# An antibody Fv against the winged helix domain of ZMYND11

The target is the SAMD1-like winged helix domain of mouse zinc finger MYND domain-containing protein 11.

Target sequence: KRRQADTKAIQHLWAAIEIIRNQKQIANIDRITKYMSRVHGMHPKETTRQLSLAVKDGLIVETLTVGCKGSKAGIEQ

Starting Fv, numbered sequentially along each chain: VH: QVQLVQSGAEVKKPGSSVKVSCKASGGISPNDFINWVRQAPGQGLEWMGGIFLKYGDTNYAQKFQGRVTITADKSTSTAYMELSSLRSEDTAVYYCARGRFSFNRNPYVFDVWGQGTTVTVSS VL: QSVLTQPPSASGTPGQRVTISCSGSSSNIGVLSVNWYQQLPGTAPKLLIYDNDERPSGVPDRFSGSKSGTSASLAISGLQSEDEADYYCAALDTSLPSLVFGGGIKLTVL

In silico complex, binder last:
Amino acid sequence: KRRQADTKAIQHLWAAIEIIRNQKQIANIDRITKYMSRVHGMHPKETTRQLSLAVKDGLIVETLTVGCKGSKAGIEQ
Amino acid sequence: QVQLVQSGAEVKKPGSSVKVSCKASGGISPNDFINWVRQAPGQGLEWMGGIFLKYGDTNYAQKFQGRVTITADKSTSTAYMELSSLRSEDTAVYYCARGRFSFNRNPYVFDVWGQGTTVTVSS
Amino acid sequence: QSVLTQPPSASGTPGQRVTISCSGSSSNIGVLSVNWYQQLPGTAPKLLIYDNDERPSGVPDRFSGSKSGTSASLAISGLQSEDEADYYCAALDTSLPSLVFGGGIKLTVL
């Protein structure tokens, strides 16, 4: 049961990613965890766990693993 | 092409419950997010909640928390919305709508809608 | 009152350009994308614009979306009689949290 992302967490992660990108920033793990901690009180370890599960299940792709590493070419497909 | 086909109109008494079905005629994907949106006569659209099919988890608007139950049956490609303790102000057209996760897309973009189910609550 | 505010109605004549507004806040439109739905009389809503300014396949390019600050706009150029419909903006709101719709705007083509 803990091996799948929580749907509310996924919703918050999606909002975080979109907000960071709307600020013209790359949604890397550091920025996402800081947002989730400040806005939702989610611990960075839990955010990382939820992200990993969402990526594994194809719900969040490429933005967090490749384009999130500071690459200007991180335009999402 | 996917279509969402909903169950027929219902007339209900106050205090009862209604359960509306929404069948995907092209099948459903695990990445589909099936949502319910209602529209009272002459009024706007109101999101009630949704179910993410891969996990089976639900998310409800605060207004409906405790009265709405959204479920799905993957074997029949059908989602259900049950609203309990009906009141006259629940008279509305109830729509199901599909969003989906795909390559970091916002799952609350509803690209397919059902035809709507009219629920009338009257004595 | 809707979290996203739209005027209740607008009108235009065929061939004209009409702009339909949607006003939100820093917890929704100010930080997240806006989607637009068209609802023709007696029908289900139809996705018209997503991600602020993207058109799904089959939506004519005379429909365009934009946003600035906490407000979003839908522009319809070359107005046609079949554009007479209700138009809704929608966005996620991070404070509720919830998907929210505008109150809808009835567009009349005169």

All structures and binding outcomes here are predicted by computation, and none has been measured.

## Heavy CDR3 and its neighbours

Trial 1 combines heavy Asn104Phe, Arg105Ile, Asn106Ile and Tyr108Leu, and scores below the starting design, which remains the baseline. The loop becomes much more hydrophobic, but neither version is placed reliably enough for contacts to explain the result.

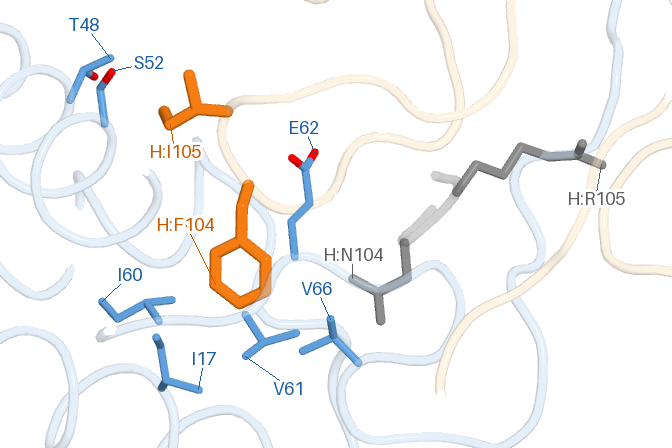
Heavy Asn104Phe and Arg105Ile with target Ile60, Val61 and Glu62, the old binder overlaid on the new pose (old side chains gray, new orange, target blue). The close-ups each come from a single predicted structure, whose polar contacts are dashed; some don't hold up in repeat predictions, and the text doesn't count them.

Trial 2, heavy Asn31Arg, is a probable predicted loss and is dropped. It adds a long, positive side chain to CDR1, with the docking uncertain both before and after.

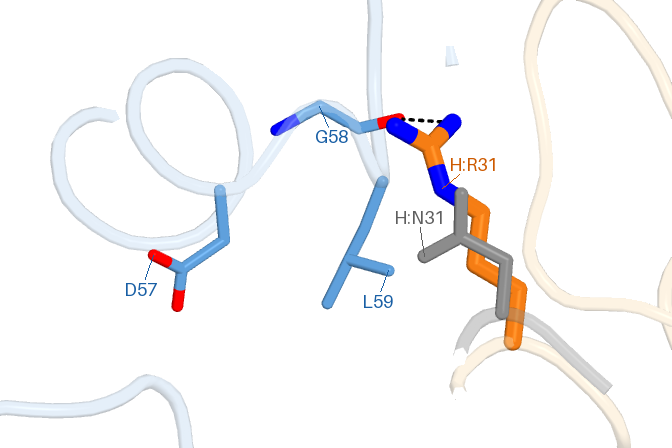
Heavy Asn31Arg with target Asp57, Gly58 and Leu59.

Trial 3 joins heavy Phe101Met, Phe103Tyr and Asn104Val with light Ser33Arg. Predicted affinity is lower, so the baseline stands. Again there are no dependable contacts to interpret.

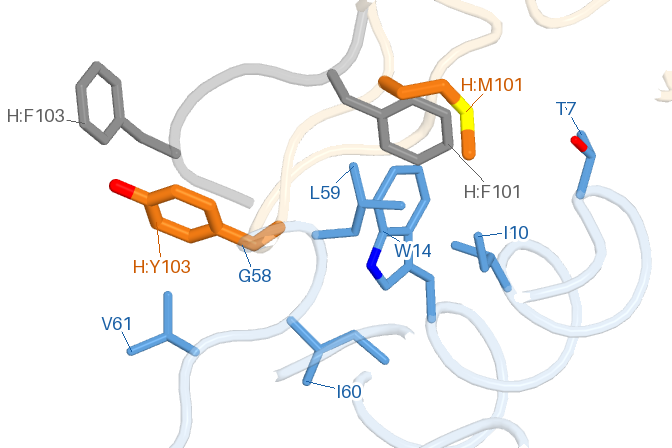
Heavy Phe103Tyr and Phe101Met with target Trp14, Leu59 and Val61, the old binder overlaid on the new pose.

Trial 4, heavy Phe103Asn, scores above the start and becomes the baseline. The Fv now takes a defined position, with heavy Asn103 against target Val61. A compact amide, able to donate and accept hydrogen bonds, may suit this spot better than a bulky ring.

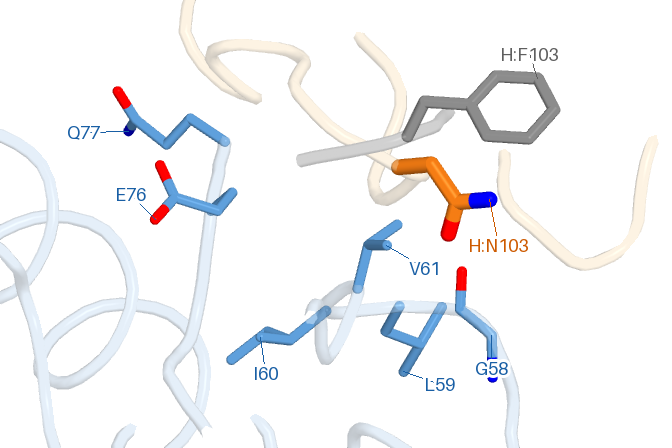
Heavy Phe103Asn with target Gly58 through Val61.

## The CDR1 loops

Trial 5 applies heavy Asn31Arg to the new baseline, and predicted affinity is lower. The asparagine only grazes target Leu59, yet with arginine the placement becomes uncertain. So slight a contact does not explain the result, and asparagine stays.

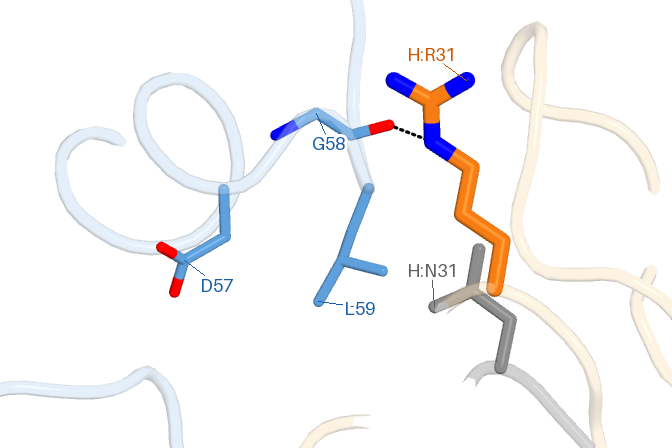
Heavy Asn31Arg beside target Asp57 through Leu59.

In trial 6, light Leu32Met probably scores below the baseline and is set aside. The leucine rests on a helical patch of target Trp14, Ala15, Glu18 and Ile19, whereas the methionine variant has no reliable docking. A branched side chain may fit this patch better than a flexible, linear one.

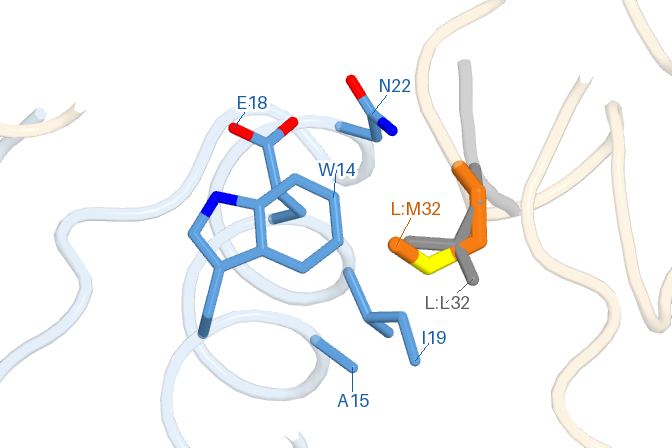
Light Leu32Met with target Trp14, Ala15, Glu18 and Ile19.

Trial 7 makes heavy Asn31Arg, Phe33Val and Tyr108Phe with light Thr94Ile, for a probable predicted loss, and none is kept. Of the original residues, only heavy Tyr108 is substantially engaged, packing against target Gln11 and hydrogen-bonding to it. Phenylalanine lacks its hydroxyl, but the variant's contacts are uncertain and no single substitution can be blamed.

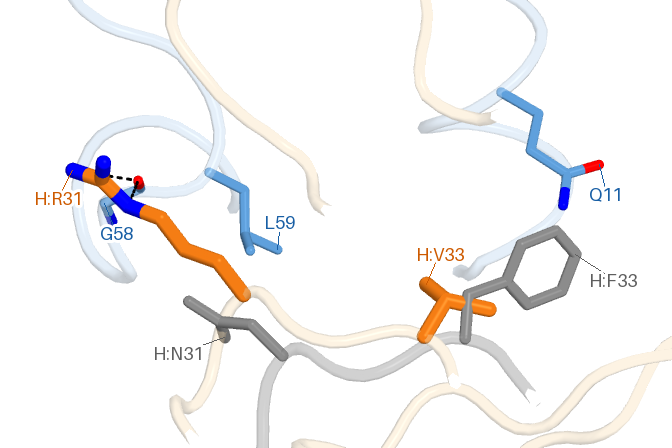
Heavy Asn31Arg and Phe33Val with target Gln11, Gly58 and Leu59.

## Around target Thr7 and Gln11

Trial 8, heavy Tyr108Ala, scores level with the baseline and is not adopted. Alanine gives up the contacts with target Gln11, while heavy Phe101 leaves that residue and light Leu92 leaves target Trp14. New packing may compensate: heavy Phe33 meets target Thr7 and Gln11, and heavy Asn31 meets target Leu59. The tyrosine's hydrogen bond thus appears dispensable.

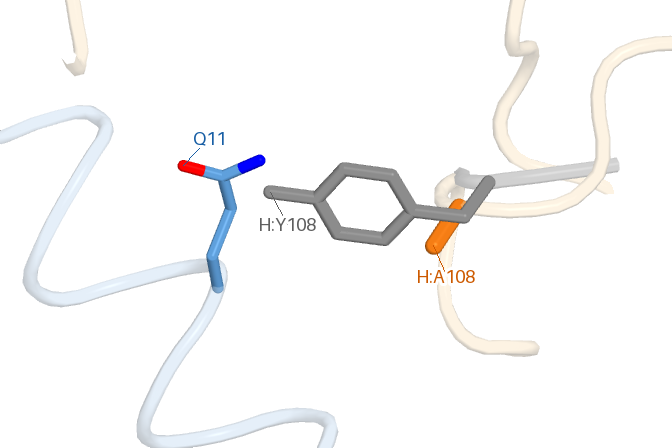
Heavy Tyr108Ala with target Gln11.

Trial 9 combines heavy Asn31Arg, Leu53Pro and Asp57Ser with light Pro97Glu. Predicted affinity is essentially unchanged, and the baseline stays. Heavy Ser57 removes a negative charge near target Asp6 but loses the aspartate's hydrogen bonds to target Thr7. Light Glu97 gains a salt bridge to target Lys8 and a hydrogen bond to target His12, and heavy Lys54 pairs with target Asp57. Some packing against target Ile10 and Gln11 disappears, so the effects may cancel.

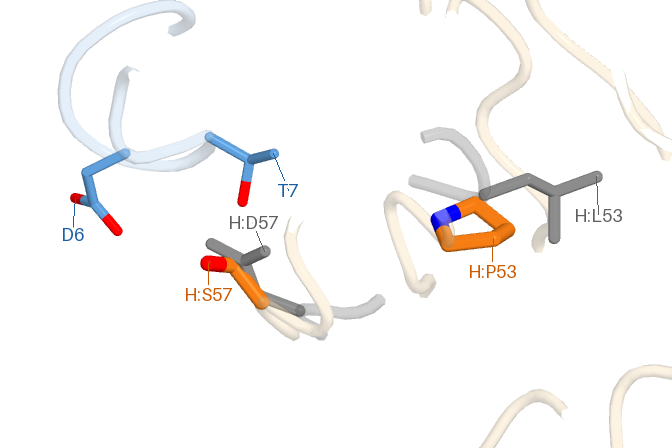
Heavy Asp57Ser and Leu53Pro with target Asp6 and Thr7.

Trial 10 makes heavy Tyr55Gln, Asn103Tyr and Asn104Trp with light Leu92Met. The predicted loss is large, and the set is discarded. In the baseline, heavy Tyr55 lies against target Gln4, Ala5, Ile10 and Leu59 and hydrogen-bonds to target Asp57. Both asparagines touch target Val61, and light Leu92 touches target Trp14. The variant cannot be placed with confidence. Removing a well-seated ring and crowding heavy CDR3 are both plausible causes.

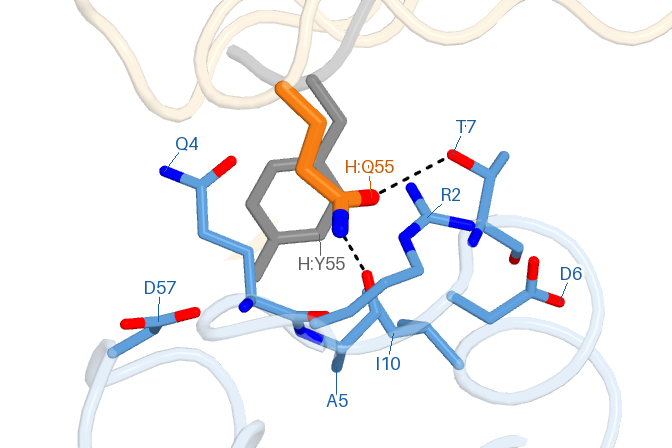
Heavy Tyr55Gln with target Gln4, Ala5, Ile10 and Asp57.

Trial 11 makes heavy Asp57Ser, Thr58Ala and Arg100Gln with light Pro97Glu. The design scores far above the baseline and replaces it. Heavy Ser57 again removes the like charge beside target Asp6, this time keeping hydrogen bonds to target Thr7. Light Glu97 only brushes target Lys8, His12 and His40, and heavy Tyr108 gains packing against target Trp14.

Relief of repulsion may help, but trial 9 shares the serine and glutamate without a predicted gain, so their companions evidently matter. Heavy positions 58 and 100 have no persistent target contact before or after, and the contacts leave the size of the gain unexplained.

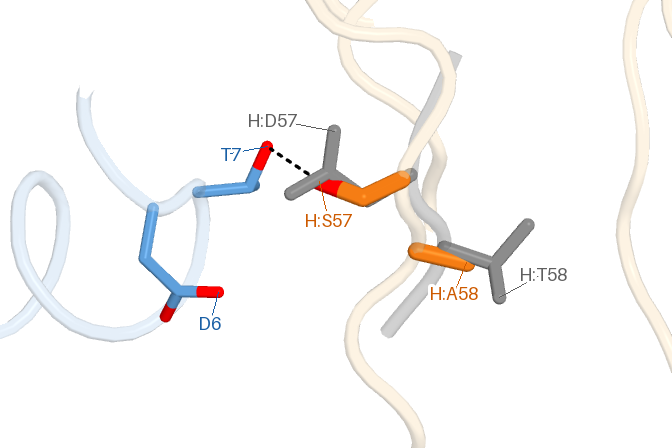
Heavy Asp57Ser and Thr58Ala with target Asp6 and Thr7.

Trial 12, heavy Asn59Ser, leaves predicted affinity about the same and is not retained. Serine loses the asparagine's packing against target Gln11 but still hydrogen-bonds to it and touches target Lys8. Either small polar residue seems sufficient.

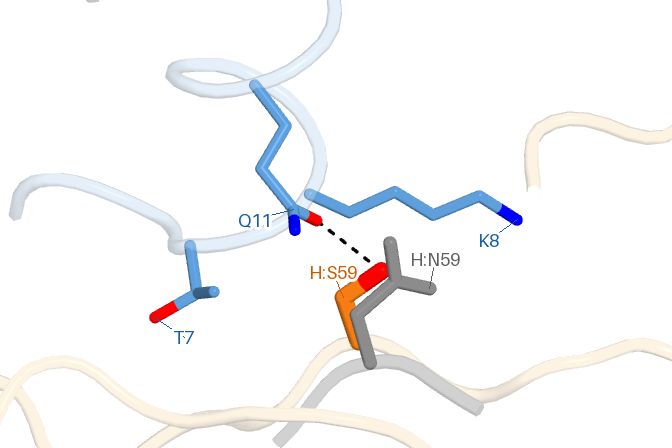
Heavy Asn59Ser with target Thr7, Lys8 and Gln11.

## Around target Trp14 and Leu59

Trial 13 combines heavy Ser57Asp, Ser102Leu, Asn103Phe and Asn106Gly, a predicted loss that leaves the baseline in place. The negative charge returns beside target Asp6, and the Fv shifts. Backbone hydrogen bonds from heavy Asn103 to target Gly58 and Leu59 vanish, as do those from heavy Asn104 to target Trp14 and Leu59. The two reversions are reasonable suspects, though neither is isolated here.

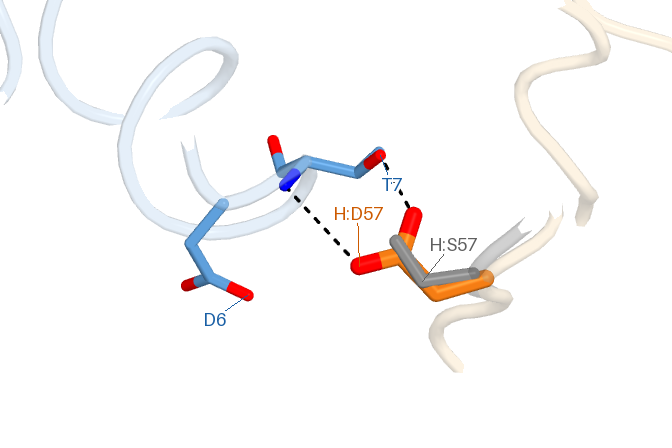
Heavy Ser57Asp with target Asp6 and Thr7.

Trial 14, heavy Asn103Ser, scores below the baseline, so asparagine remains. Serine loses the packing against target Val61 and the backbone pairing with target Gly58 and Leu59, and heavy Asn104 again loses its backbone bonds. Since both serine and phenylalanine fare worse, smallness alone is not enough. Asparagine may support a loop shape that suits this surface.

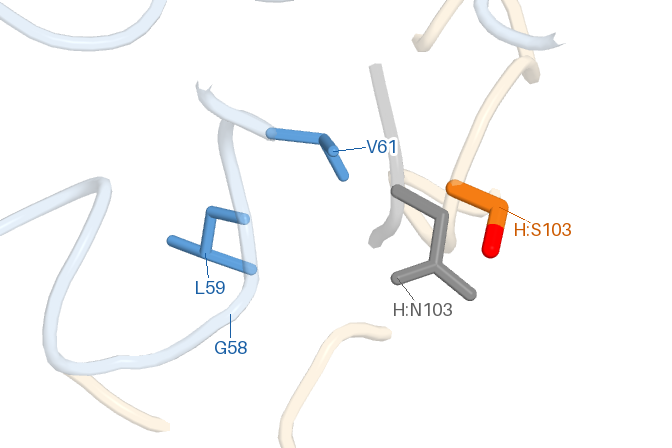
Heavy Asn103Ser with target Gly58, Leu59 and Val61.

Trial 15 joins heavy Phe52Leu, Asn106Gly and Tyr108Phe with light Thr94Ile. Predicted affinity is higher, and all four are carried forward. The Fv shifts, with heavy position 52 moving from target Thr7 to target Leu59, a natural hydrophobic partner for leucine. Heavy Phe108 lies against target Gln11 without a hydrogen bond, heavy Gly106 has only faint contact with target Trp14, and light position 94 stays peripheral.

Heavy Asn31 and Tyr55 gain hydrogen bonds to the target backbone at Gly58 and Ala5 respectively, while heavy Asn103 loses its backbone pairing. That pairing is apparently not required in every arrangement, and the credit belongs to the set as a whole.

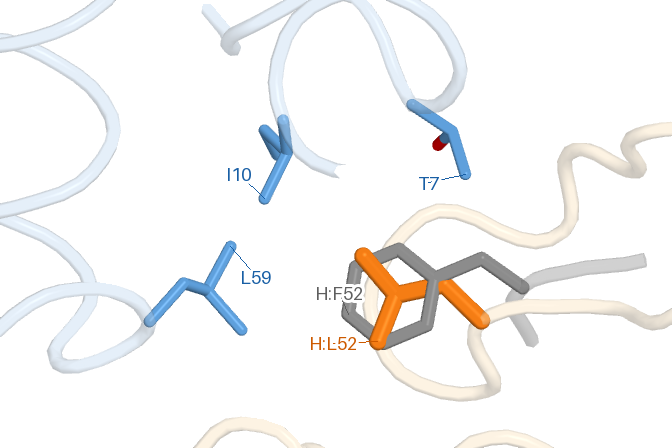
Heavy Phe52Leu with target Thr7, Ile10 and Leu59.

## The whole interface

The trial 15 design is the best overall, scoring far above the start with an interface modelled at moderate confidence. It carries heavy Phe52Leu, Asp57Ser, Thr58Ala, Arg100Gln, Phe103Asn, Asn106Gly and Tyr108Phe, plus light Thr94Ile and Pro97Glu.

Final Fv: VH: QVQLVQSGAEVKKPGSSVKVSCKASGGISPNDFINWVRQAPGQGLEWMGGILLKYGSANYAQKFQGRVTITADKSTSTAYMELSSLRSEDTAVYYCARGQFSNNRGPFVFDVWGQGTTVTVSS VL: QSVLTQPPSASGTPGQRVTISCSGSSSNIGVLSVNWYQQLPGTAPKLLIYDNDERPSGVPDRFSGSKSGTSASLAISGLQSEDEADYYCAALDISLESLVFGGGIKLTVL

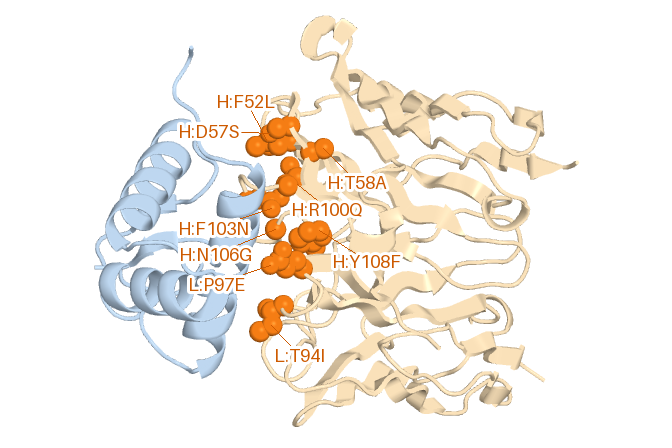
The final complex, with the target pale blue, the binder pale orange and side chains that differ from the start as orange spheres.

The predictions favor aromatic and aliphatic cover for target Ile10, Trp14 and Leu59, supplied by heavy Leu52, Tyr55, Phe101 and Pro107. Along the target helix, they favor branched hydrophobic residues, light Val31 and Leu32, against target Ile19. Polar partners surround this packing: heavy Asn31 and Tyr55 bond to target Asp57, heavy Ser57 to target Thr7, heavy Asn59 to target Gln11, and light Ser33 to target Glu18.

Asparagine at heavy 103 is the clearest single preference, whereas heavy 59 tolerates serine and heavy 108 tolerates alanine. The predictions disfavor serine or phenylalanine at heavy 103, arginine introduced alone at heavy 31, and probably methionine at light 32. On the weaker evidence of combined substitutions, they also discourage placing an acidic residue beside target Asp6, removing the heavy Tyr55 ring, or loading the tip of heavy CDR3 with bulky hydrophobic side chains.